What Makes a Nanobody Fit 3-phospho-D-glycerate guanylyltransferase

The target is 3-phospho-D-glycerate guanylyltransferase from an unclassified Mesorhizobium, possibly a single domain of it: MTRAARLPVSGAWALVPVKPFGLAKSRLGALLSAAERNVLAQAMLKDVMEALWQAHGLNGVLVVTSDPEAQSIARSFGAKVLNDPLDTGTNTAVELGLRYLAKAGASRALVVPGDIPFIVADEIEAALFAMDWNPVVLAPARRDGGTNLLGLRGPDVITPAFGPDSFARHLAAAKLLGLEPAILQLSGASNDIDVPGDLMTGKLAGGPARRTRALLARITDLKMRASTQNTLELSRL
The binder is a nanobody, numbered here straight along its chain, and the first template is: QVQLVESGGGLVQAGGSLRLSCAASGSTSNILSMGWYRQAPGKQRELVAAISRSGYIYYADSVKGRFTLSRDNAKNTVYLQMNSLKPEDTAVYYCNVRGSLEYWGQGTQVTVSS

Backbone model:
């Protein structure tokens, strides 16, 4: 005889901190104009939001940002928006969102940066699944020792410390509390667009991140045409 | 309403093997995970192994390398292959299914004699 228990399988919220699009991806400034970086950041957020809405097991998505365009994008996907009036960085936005979720009674928070466009719904679901058995779940970034997902059972169980080398900081914080984090190796979520070589990702056909891929392909194509034209103009002198 | 049918428990000597089966039926479209927990006398129920909807599998450290969880999606059935059994694996094993609700099987006894 099967016995059912009324327990929420998911009381989880995704938390997406978003910096102003004008400040996004500054390390690409040598290759991309400010306008191009802005449009790329918008495309990346849209692709992250789509993956979140395709995933099963979320009660909602909270986007924390001061950027009106990011707020508009978030609302178009049905997300809750929390304004970040001080806009002092990613960690303060995450802390603000975690406090909000704790007061609202969320049992789990999954922090998902708005600039990991290759994340897929299955990876989000894997992180939510791991949080059933692990108060802390981590997914490393491919570069800089960073963290591309942070899952917390109890939104206040550790203090977020995103940034370069943050994977080690999150791991150490959990271990100081006697917790062994679940570590997930996620191929989609680990792919960042951060350095010039990453711009060629848009030439891969199909797959996730359709808006980001299409934009990267267009930007790359336009820059190759401009470079060729400039070479032709110079050779005529 | 999900119904769970468990089978495969029993008595076995240390070093032996058993295979547990759990079939879910009824309203299965919203299942997010399936797996096994166990409870020894006087202890709390603990995770043995579970598989997510997307196919990620988690094992308790005490069984990793000895137990294998697999799933037949067409039948909504999970199998726990238990190899190299030890007396400390003796427990009642419960199928667990999570979706909009959480469901537990009635439990099947596994006894490993030394």
């Amino acid at each position: 005889m099967t016995r059912a228990a009324r327990l929420p399988v998911s009381g989880a919220w995704a938390l997406v901190p978003v910096k102003p699009f004008g400040l996004a991806k500054s390390r690409l400034g040598a290759l991309l104009s400010a306008a191009e970086r802005n449009v790329l950041a918008q495309a990346m957020l849209k692709d992250v939001m789509e993956a979140l809405w395709q995933a099963h097991g979320l009660n909602g998505v909270l986007v924390v940002t001061s950027d009106p365009e990011a707020q508009s994008i978030a609302r178009s996907f049905g997300a809750k928006v929390l304004n970040d009036p001080l806009d002092t960085g990613t960690n303060t936005a995450v802390e603000l969102g975690l406090r909000y979720l704790a007061k609202a009674g969320a049992s789990r928070a999954l922090v998902v940066p708005g600039d990991i466009p290759f994340i897929v719904a299955d990876e989000i679901e894997a992180a939510l699944f791991a949080m059933d058995w692990n108060p802390v779940v981590l997914a490393p970034a491919r570069r800089d020792g960073g963290t591309n997902l942070l899952g917390l059972r109890g939104p206040d169980v550790i203090t977020p410390a995103f940034g370069p080398d943050s994977f080690a900081r999150h791991l150490a914080a959990a271990k100081l509390l006697g917790l062994e984090p679940a570590i997930l190796q996620l191929s989609g979520a680990s792919n960042d667009i951060d350095v010039p070589g990453d711009l060629m990702t848009g030439k891969l056909a199909g797959g996730p991140a359709r808006r980001t891929r299409a934009l990267l392909a267009r930007i790359t194509d336009l820059k190759m045409r401009a470079s060729t034209q400039n070479t032709l103009e110079l050779s005529r002198l | 309403q999900v119904q769970l049918v468990e089978s495969g428990g029993g008595l076995v000597q240390a070093g032996g093997s058993l295979r547990l089966s759990c079939a879910a039926s009824g309203s299965t479209s919203n299942i997010l995970s399936m797996g096994w927990y166990r409870q020894a006398p006087g202890k709390q129920r603990e995770l043995v192994a579970a598989i997510s909807r997307s196919g990620y599998i988690y094992y308790a450290d005490s069984v990793k390398g000895r137990f294998t969880l697999s799933r037949d999606n067409a039948k909504n059935t999970v199998y726990l292959q238990m190899n190299s059994l030890k007396p400390e694996d003796t427990a009642v094993y419960y199928c667990n299914v999570r979706g909009s609700l959480e469901y537990w099987g009635q439990g099947t006894q596994v006894t490993v004699s030394s």
The structures and the binding outcomes below all come from a structure prediction model; none of them was measured in a laboratory.

Is the I57T mutant predicted to bind the target more strongly than the starting nanobody?
Result: Yes, it appears to bind more strongly, by a plain margin, so I57T joins the template. Position 57 is in CDR2, the binder's second variable loop. The starting nanobody has no reliably predicted placement on the target, so there are no trustworthy old contacts to compare. In the mutant, T57 makes only a slight contact with the target's F129. Threonine is smaller and more polar than isoleucine, which may suit this spot, but so light a contact doesn't explain the gain.

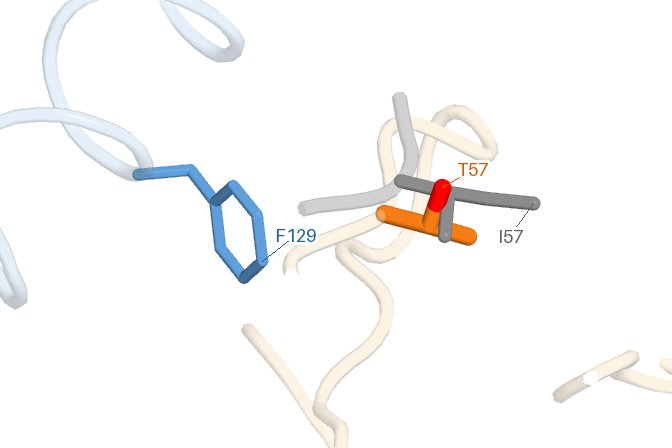
Close-up of I57T, with the old side chain in gray, the new one in orange and the target's F129 in blue. These views use one predicted model apiece and draw its polar contacts as dashes; a bond that most other predictions lack is treated as absent in the text.

Describe the predicted binding consequence of the R53K mutant.
Result: Decline. The drop is plain, and the template keeps R53. This CDR2 arginine rests against H56 of the target. With lysine there, the model no longer settles on a dependable placement, so the new contacts can't be read. Both side chains are positively charged, so charge alone can't account for the loss. Arginine's broader, flatter end group may simply be better at lying against a histidine ring.

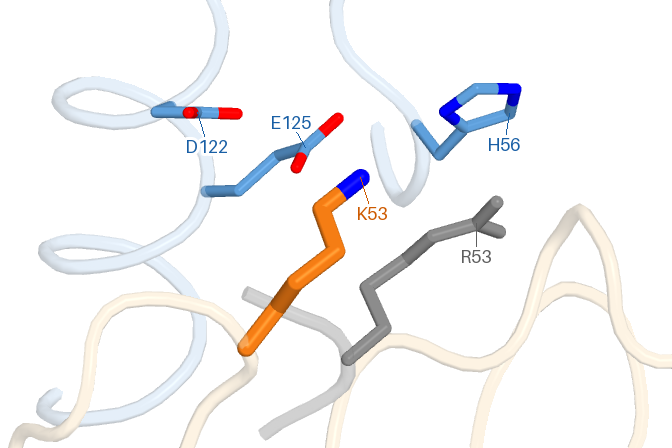
Close-up of R53K with the target's H56, D122 and E125.

Had R98Y been chosen, would the binder be expected to hold onto the target more firmly?
Result: No, far less firmly, and R98 stays. This residue belongs to CDR3, the third variable loop. In the template it forms a salt bridge with the target's D132 and also lies against W133. Tyrosine could offer an aromatic surface to the tryptophan, but it has no positive charge to pair with the aspartate. Losing that charge pair is a likely reason for the decline, though the mutant has no trustworthy pose in which to check it.

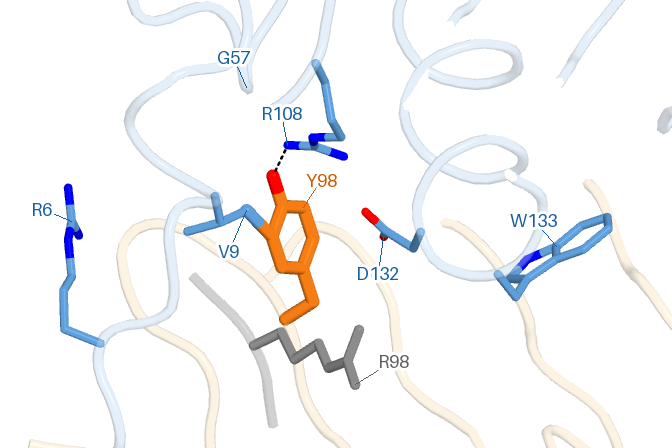
Close-up of R98Y with the target's R6, V9, G57, R108, D132 and W133.

Is predicted binding to the target enhanced by the R53L mutant?
Result: No, diminished, by a plain margin. The template carries on with R53. The arginine's contact with the target's H56 is the only one seen at this position so far, and the leucine mutant gives no reliable placement to set beside it. Leucine is greasy and uncharged, while the target offers the acidic E125 nearby. A side chain with no charge is probably a poor match for those surroundings.

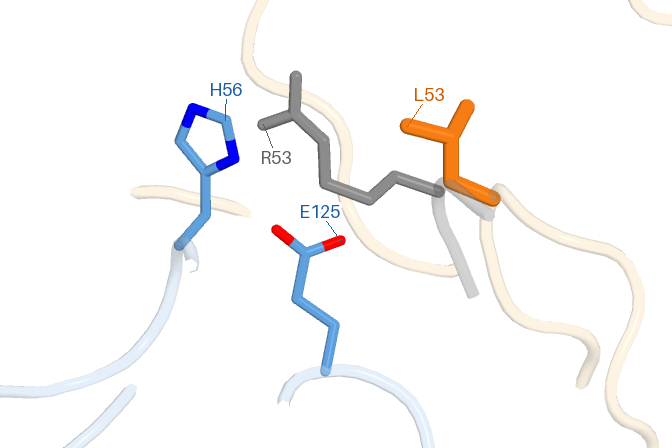
Close-up of R53L with the target's H56 and E125.

What happens to binding in the S54I mutant?
Result: It likely goes up, plainly, and S54I is carried forward alongside I57T. Position 54 is the next residue along in CDR2. Serine touches the target's D122, and isoleucine touches the same residue, so the list of contacts doesn't explain the improvement. Isoleucine is larger and more hydrophobic, and may cover more surface here, but that is only an inference.

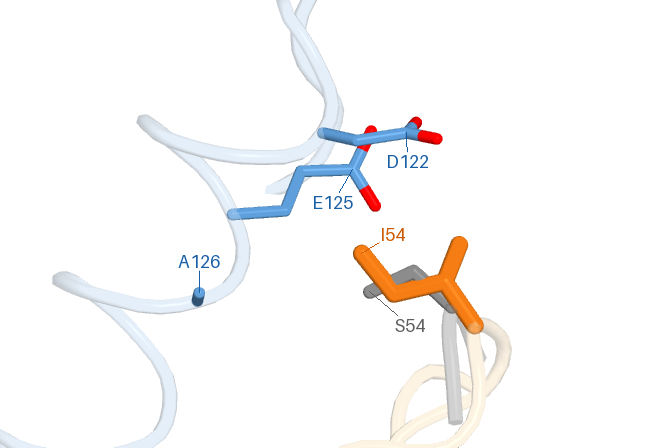
Close-up of S54I with the target's D122, E125 and A126.

Is the R53H mutant predicted to bind the target more strongly?
Result: No, it appears to bind much more weakly, so R53 remains. In the updated template, this arginine forms a salt bridge with the target's E125. Histidine is shorter and mostly uncharged at neutral pH, so it would be a weak stand-in for that partnership. The model finds no dependable pose for the mutant, which leaves this explanation plausible rather than shown.

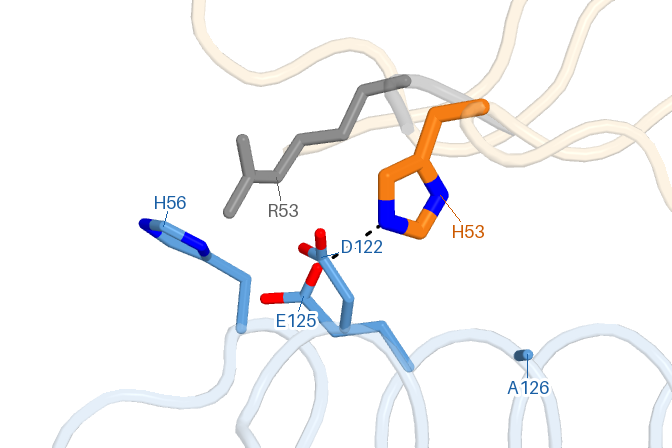
Close-up of R53H with the target's H56, D122, E125 and A126.

Describe the predicted binding consequence of the Y58K mutant.
Result: Improvement. The gain is plain, and Y58K joins I57T and S54I in the template. At this CDR2 position, tyrosine lies against both F129 and W133 of the target, whereas lysine keeps only W133. The replacement therefore gives up aromatic contact locally, and the binder's Y37 also lets go of W133. Other contacts appear in CDR1, the first variable loop: the backbone of S29 hydrogen-bonds to H56, the side chain of N30 hydrogen-bonds to the backbone of G57, and L32 settles against E125. These new contacts may outweigh the local loss, though the model doesn't show that they cause the gain.

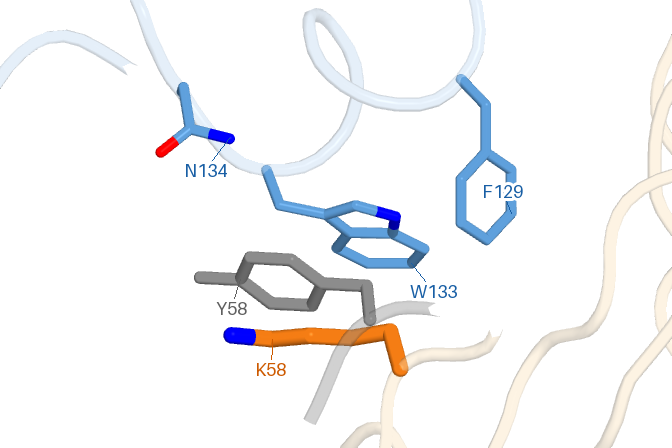
Close-up of Y58K with the target's F129, W133 and N134.

Had L32I been chosen, would the binder be expected to hold onto the target more firmly?
Result: No, less firmly, by a plain margin, and L32 stays. This CDR1 leucine touches the target's H56, E125 and L128. Isoleucine keeps the first two but loses L128, and the whole binder shifts on the surface. The hydrogen bonds from S29 and N30 disappear, as does the contact between A50 and W133. In exchange, S52 reaches A126, R53 touches D122 and I54 touches E123. Isoleucine is just as hydrophobic but branches closer to the backbone, so shape is the likelier problem.

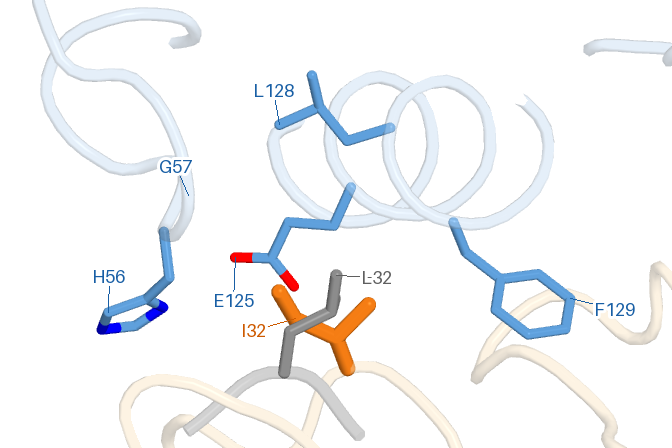
Close-up of L32I with the target's H56, G57, E125, L128 and F129.

Is predicted binding to the target enhanced by the S29A mutant?
Result: No, essentially unaltered, and the template keeps serine. Residue 29 is in CDR1, where its backbone hydrogen-bonds to the target's H56. Alanine makes the same bond. Since the backbone does the work, removing the serine's hydroxyl group would be expected to cost little.

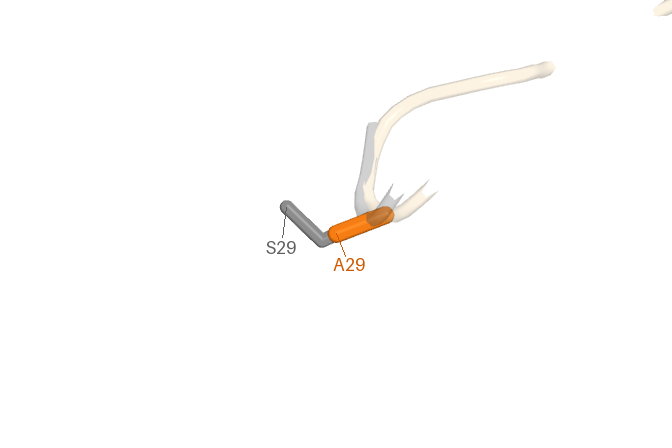
Close-up of S29A, where no target residue is close enough to be drawn.

What happens to binding in the I51Y mutant?
Result: It likely goes down, by a large margin, and I51 is retained. This CDR2 isoleucine only grazes the target's F129, so there is little direct contact to lose. Tyrosine is much bulkier and carries a polar hydroxyl, and the likeliest trouble is a lack of room. The mutant has no dependable pose, so the model can't show where any clash would fall.

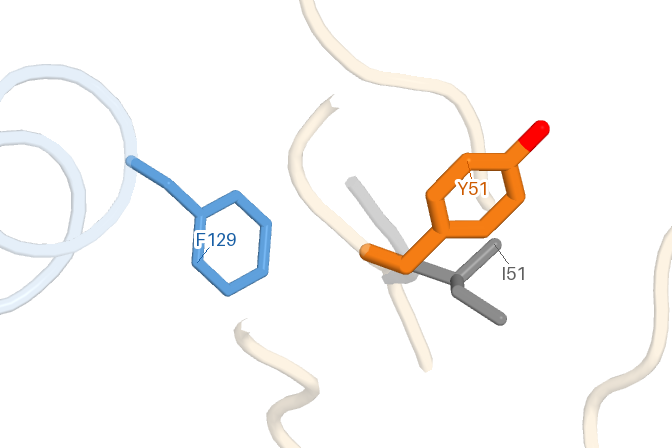
Close-up of I51Y, with the mutant laid onto the earlier design's pose beside the target's F129.

Is the L32K mutant predicted to bind the target more strongly?
Result: No, it appears to bind much more weakly, and L32 stays again. The leucine sits against the target's H56, E125 and L128. Lysine might be expected to pair with the acidic E125, yet the model finds no reliable placement for this mutant. Putting a charge where a hydrophobic side chain meets L128 is a probable cost.

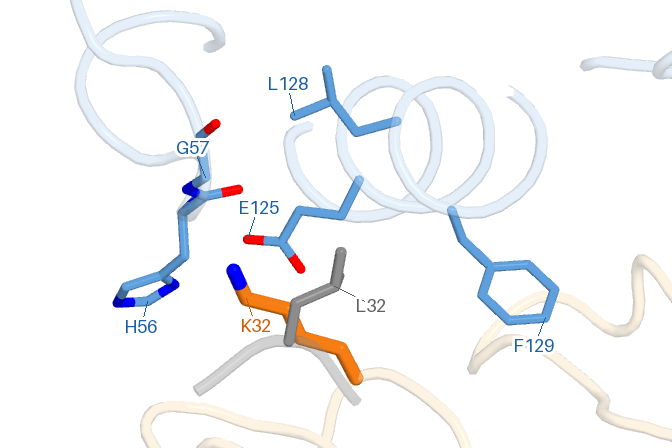
Close-up of L32K with the target's H56, G57, E125, L128 and F129.

Describe the predicted binding consequence of the L32T mutant.
Result: Decline. It is a plain one, so leucine keeps its place. Threonine holds on to H56 of the target but loses E125 and L128. The binder also shifts, giving up N30's hydrogen bond to the backbone of G57 and the one from the backbone of S100 to N59. R98 moves away from the target's R108, which should relieve some repulsion between like charges, but evidently not enough to compensate. Threonine is smaller and more polar than leucine, and probably fills this spot less well.

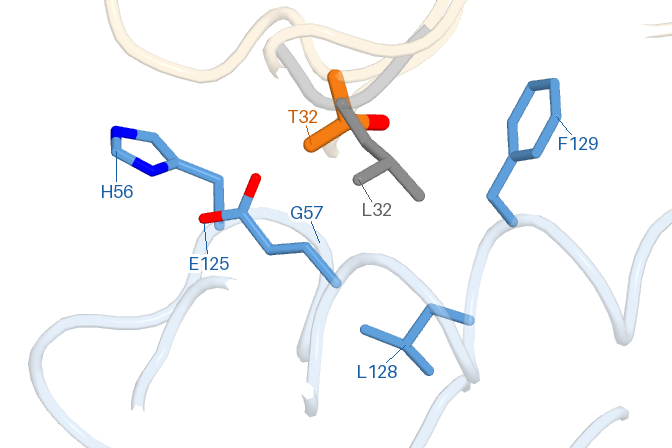
Close-up of L32T with the target's H56, G57, E125, L128 and F129.

Had R53K been chosen on the updated template, would the binder be expected to hold onto the target more firmly?
Result: No, far less firmly, and R53 is kept. This time the mutant can be compared in detail. Arginine touches the target's H56 and forms salt bridges with both D122 and E125. Lysine keeps both salt bridges but loses H56. The binder shifts too: S29 loses its bond to H56, N30 trades the backbone of G57 for H56, L32 leaves L128, and I54 picks up E123 and A126. Positive charge alone is therefore not enough, and arginine's broader end group may be what lets it serve the histidine and the acids together.

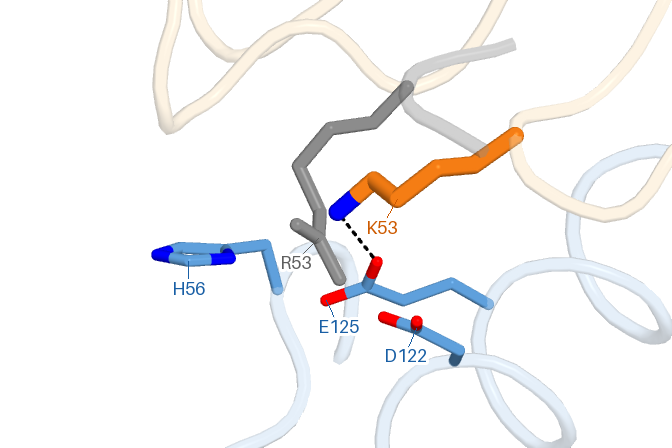
Close-up of R53K on the updated template with the target's H56, D122 and E125.

Is predicted binding to the target enhanced by the T57I mutant, which restores the original isoleucine?
Result: No, strongly diminished, so T57 stays. Threonine again makes only a faint contact with the target's F129, and the isoleucine mutant has no trustworthy pose. The preference for threonine now holds on two different templates. Its smaller size or greater polarity may matter, but the contacts don't settle which.

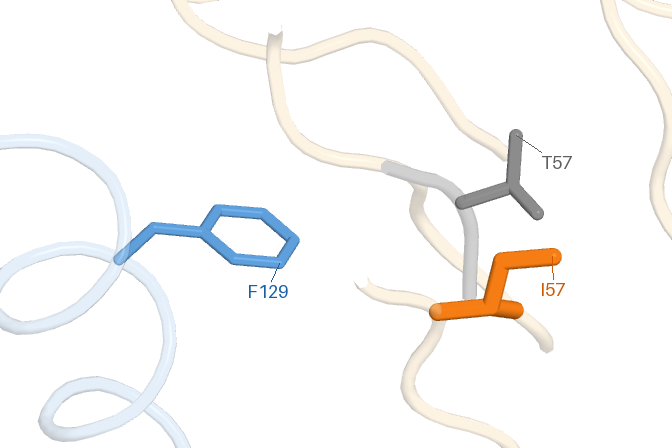
Close-up of T57I with the target's F129.

What happens to binding in the R98N mutant?
Result: It likely goes down, plainly, and R98 is retained. The arginine forms a salt bridge with the target's D132 while sitting near R108, a like charge. Asparagine escapes that repulsion but loses the salt bridge, touching R6 instead. The binder shifts, and the backbone hydrogen bond from L4 to T2 goes, along with those from S29 to H56 and N30 to G57. The pairing with D132 seems to be worth more than the discomfort near R108.

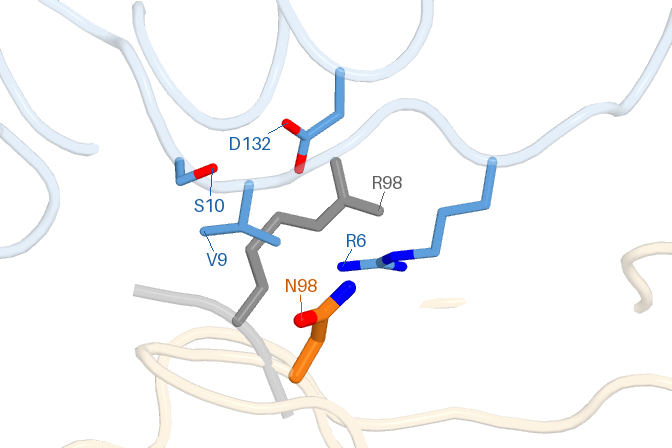
Close-up of R98N with the target's R6, V9, S10 and D132.

The best design overall is the template carrying I57T, S54I and Y58K, predicted to bind far better than the starting nanobody, with moderate confidence in its interface: QVQLVESGGGLVQAGGSLRLSCAASGSTSNILSMGWYRQAPGKQRELVAAISRIGYTKYADSVKGRFTLSRDNAKNTVYLQMNSLKPEDTAVYYCNVRGSLEYWGQGTQVTVSS

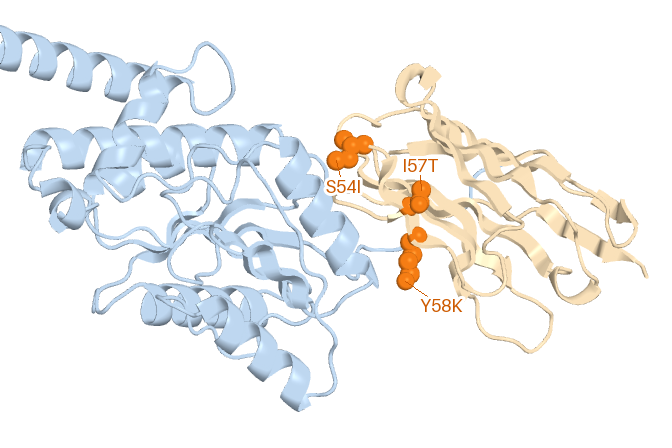
The whole complex, with the target in pale blue, the binder in pale orange and the side chains that differ from the start shown as orange spheres.

What does this target want from a binder? The predictions favor a positive charge at two places. At position 53, arginine is preferred to lysine, leucine and histidine; it should reach D122 and E125 while still touching H56. At position 98, arginine is preferred to tyrosine and asparagine, most likely for its salt bridge with D132.

Between them, the predictions favor a hydrophobic side chain of the right shape at position 32, beside H56, E125 and L128. Leucine does better there than isoleucine, threonine or lysine, so both polarity and a change of shape are best avoided. Position 51 favors isoleucine over the bulkier tyrosine.

Along the rest of CDR2, the predictions favor threonine over isoleucine at 57, isoleucine over serine at 54 and lysine over tyrosine at 58, though the contacts explain none of these three fully. At position 29 the backbone makes the bond to H56, so serine and alanine serve about equally well. Backbone bonds from L4 to T2 and S100 to N59, and N30's side-chain bond to G57, complete the modelled grip. Several weaker mutants lose some of these bonds as the binder shifts, so a replacement is best judged by what it does to the whole pose as well as by its own contacts.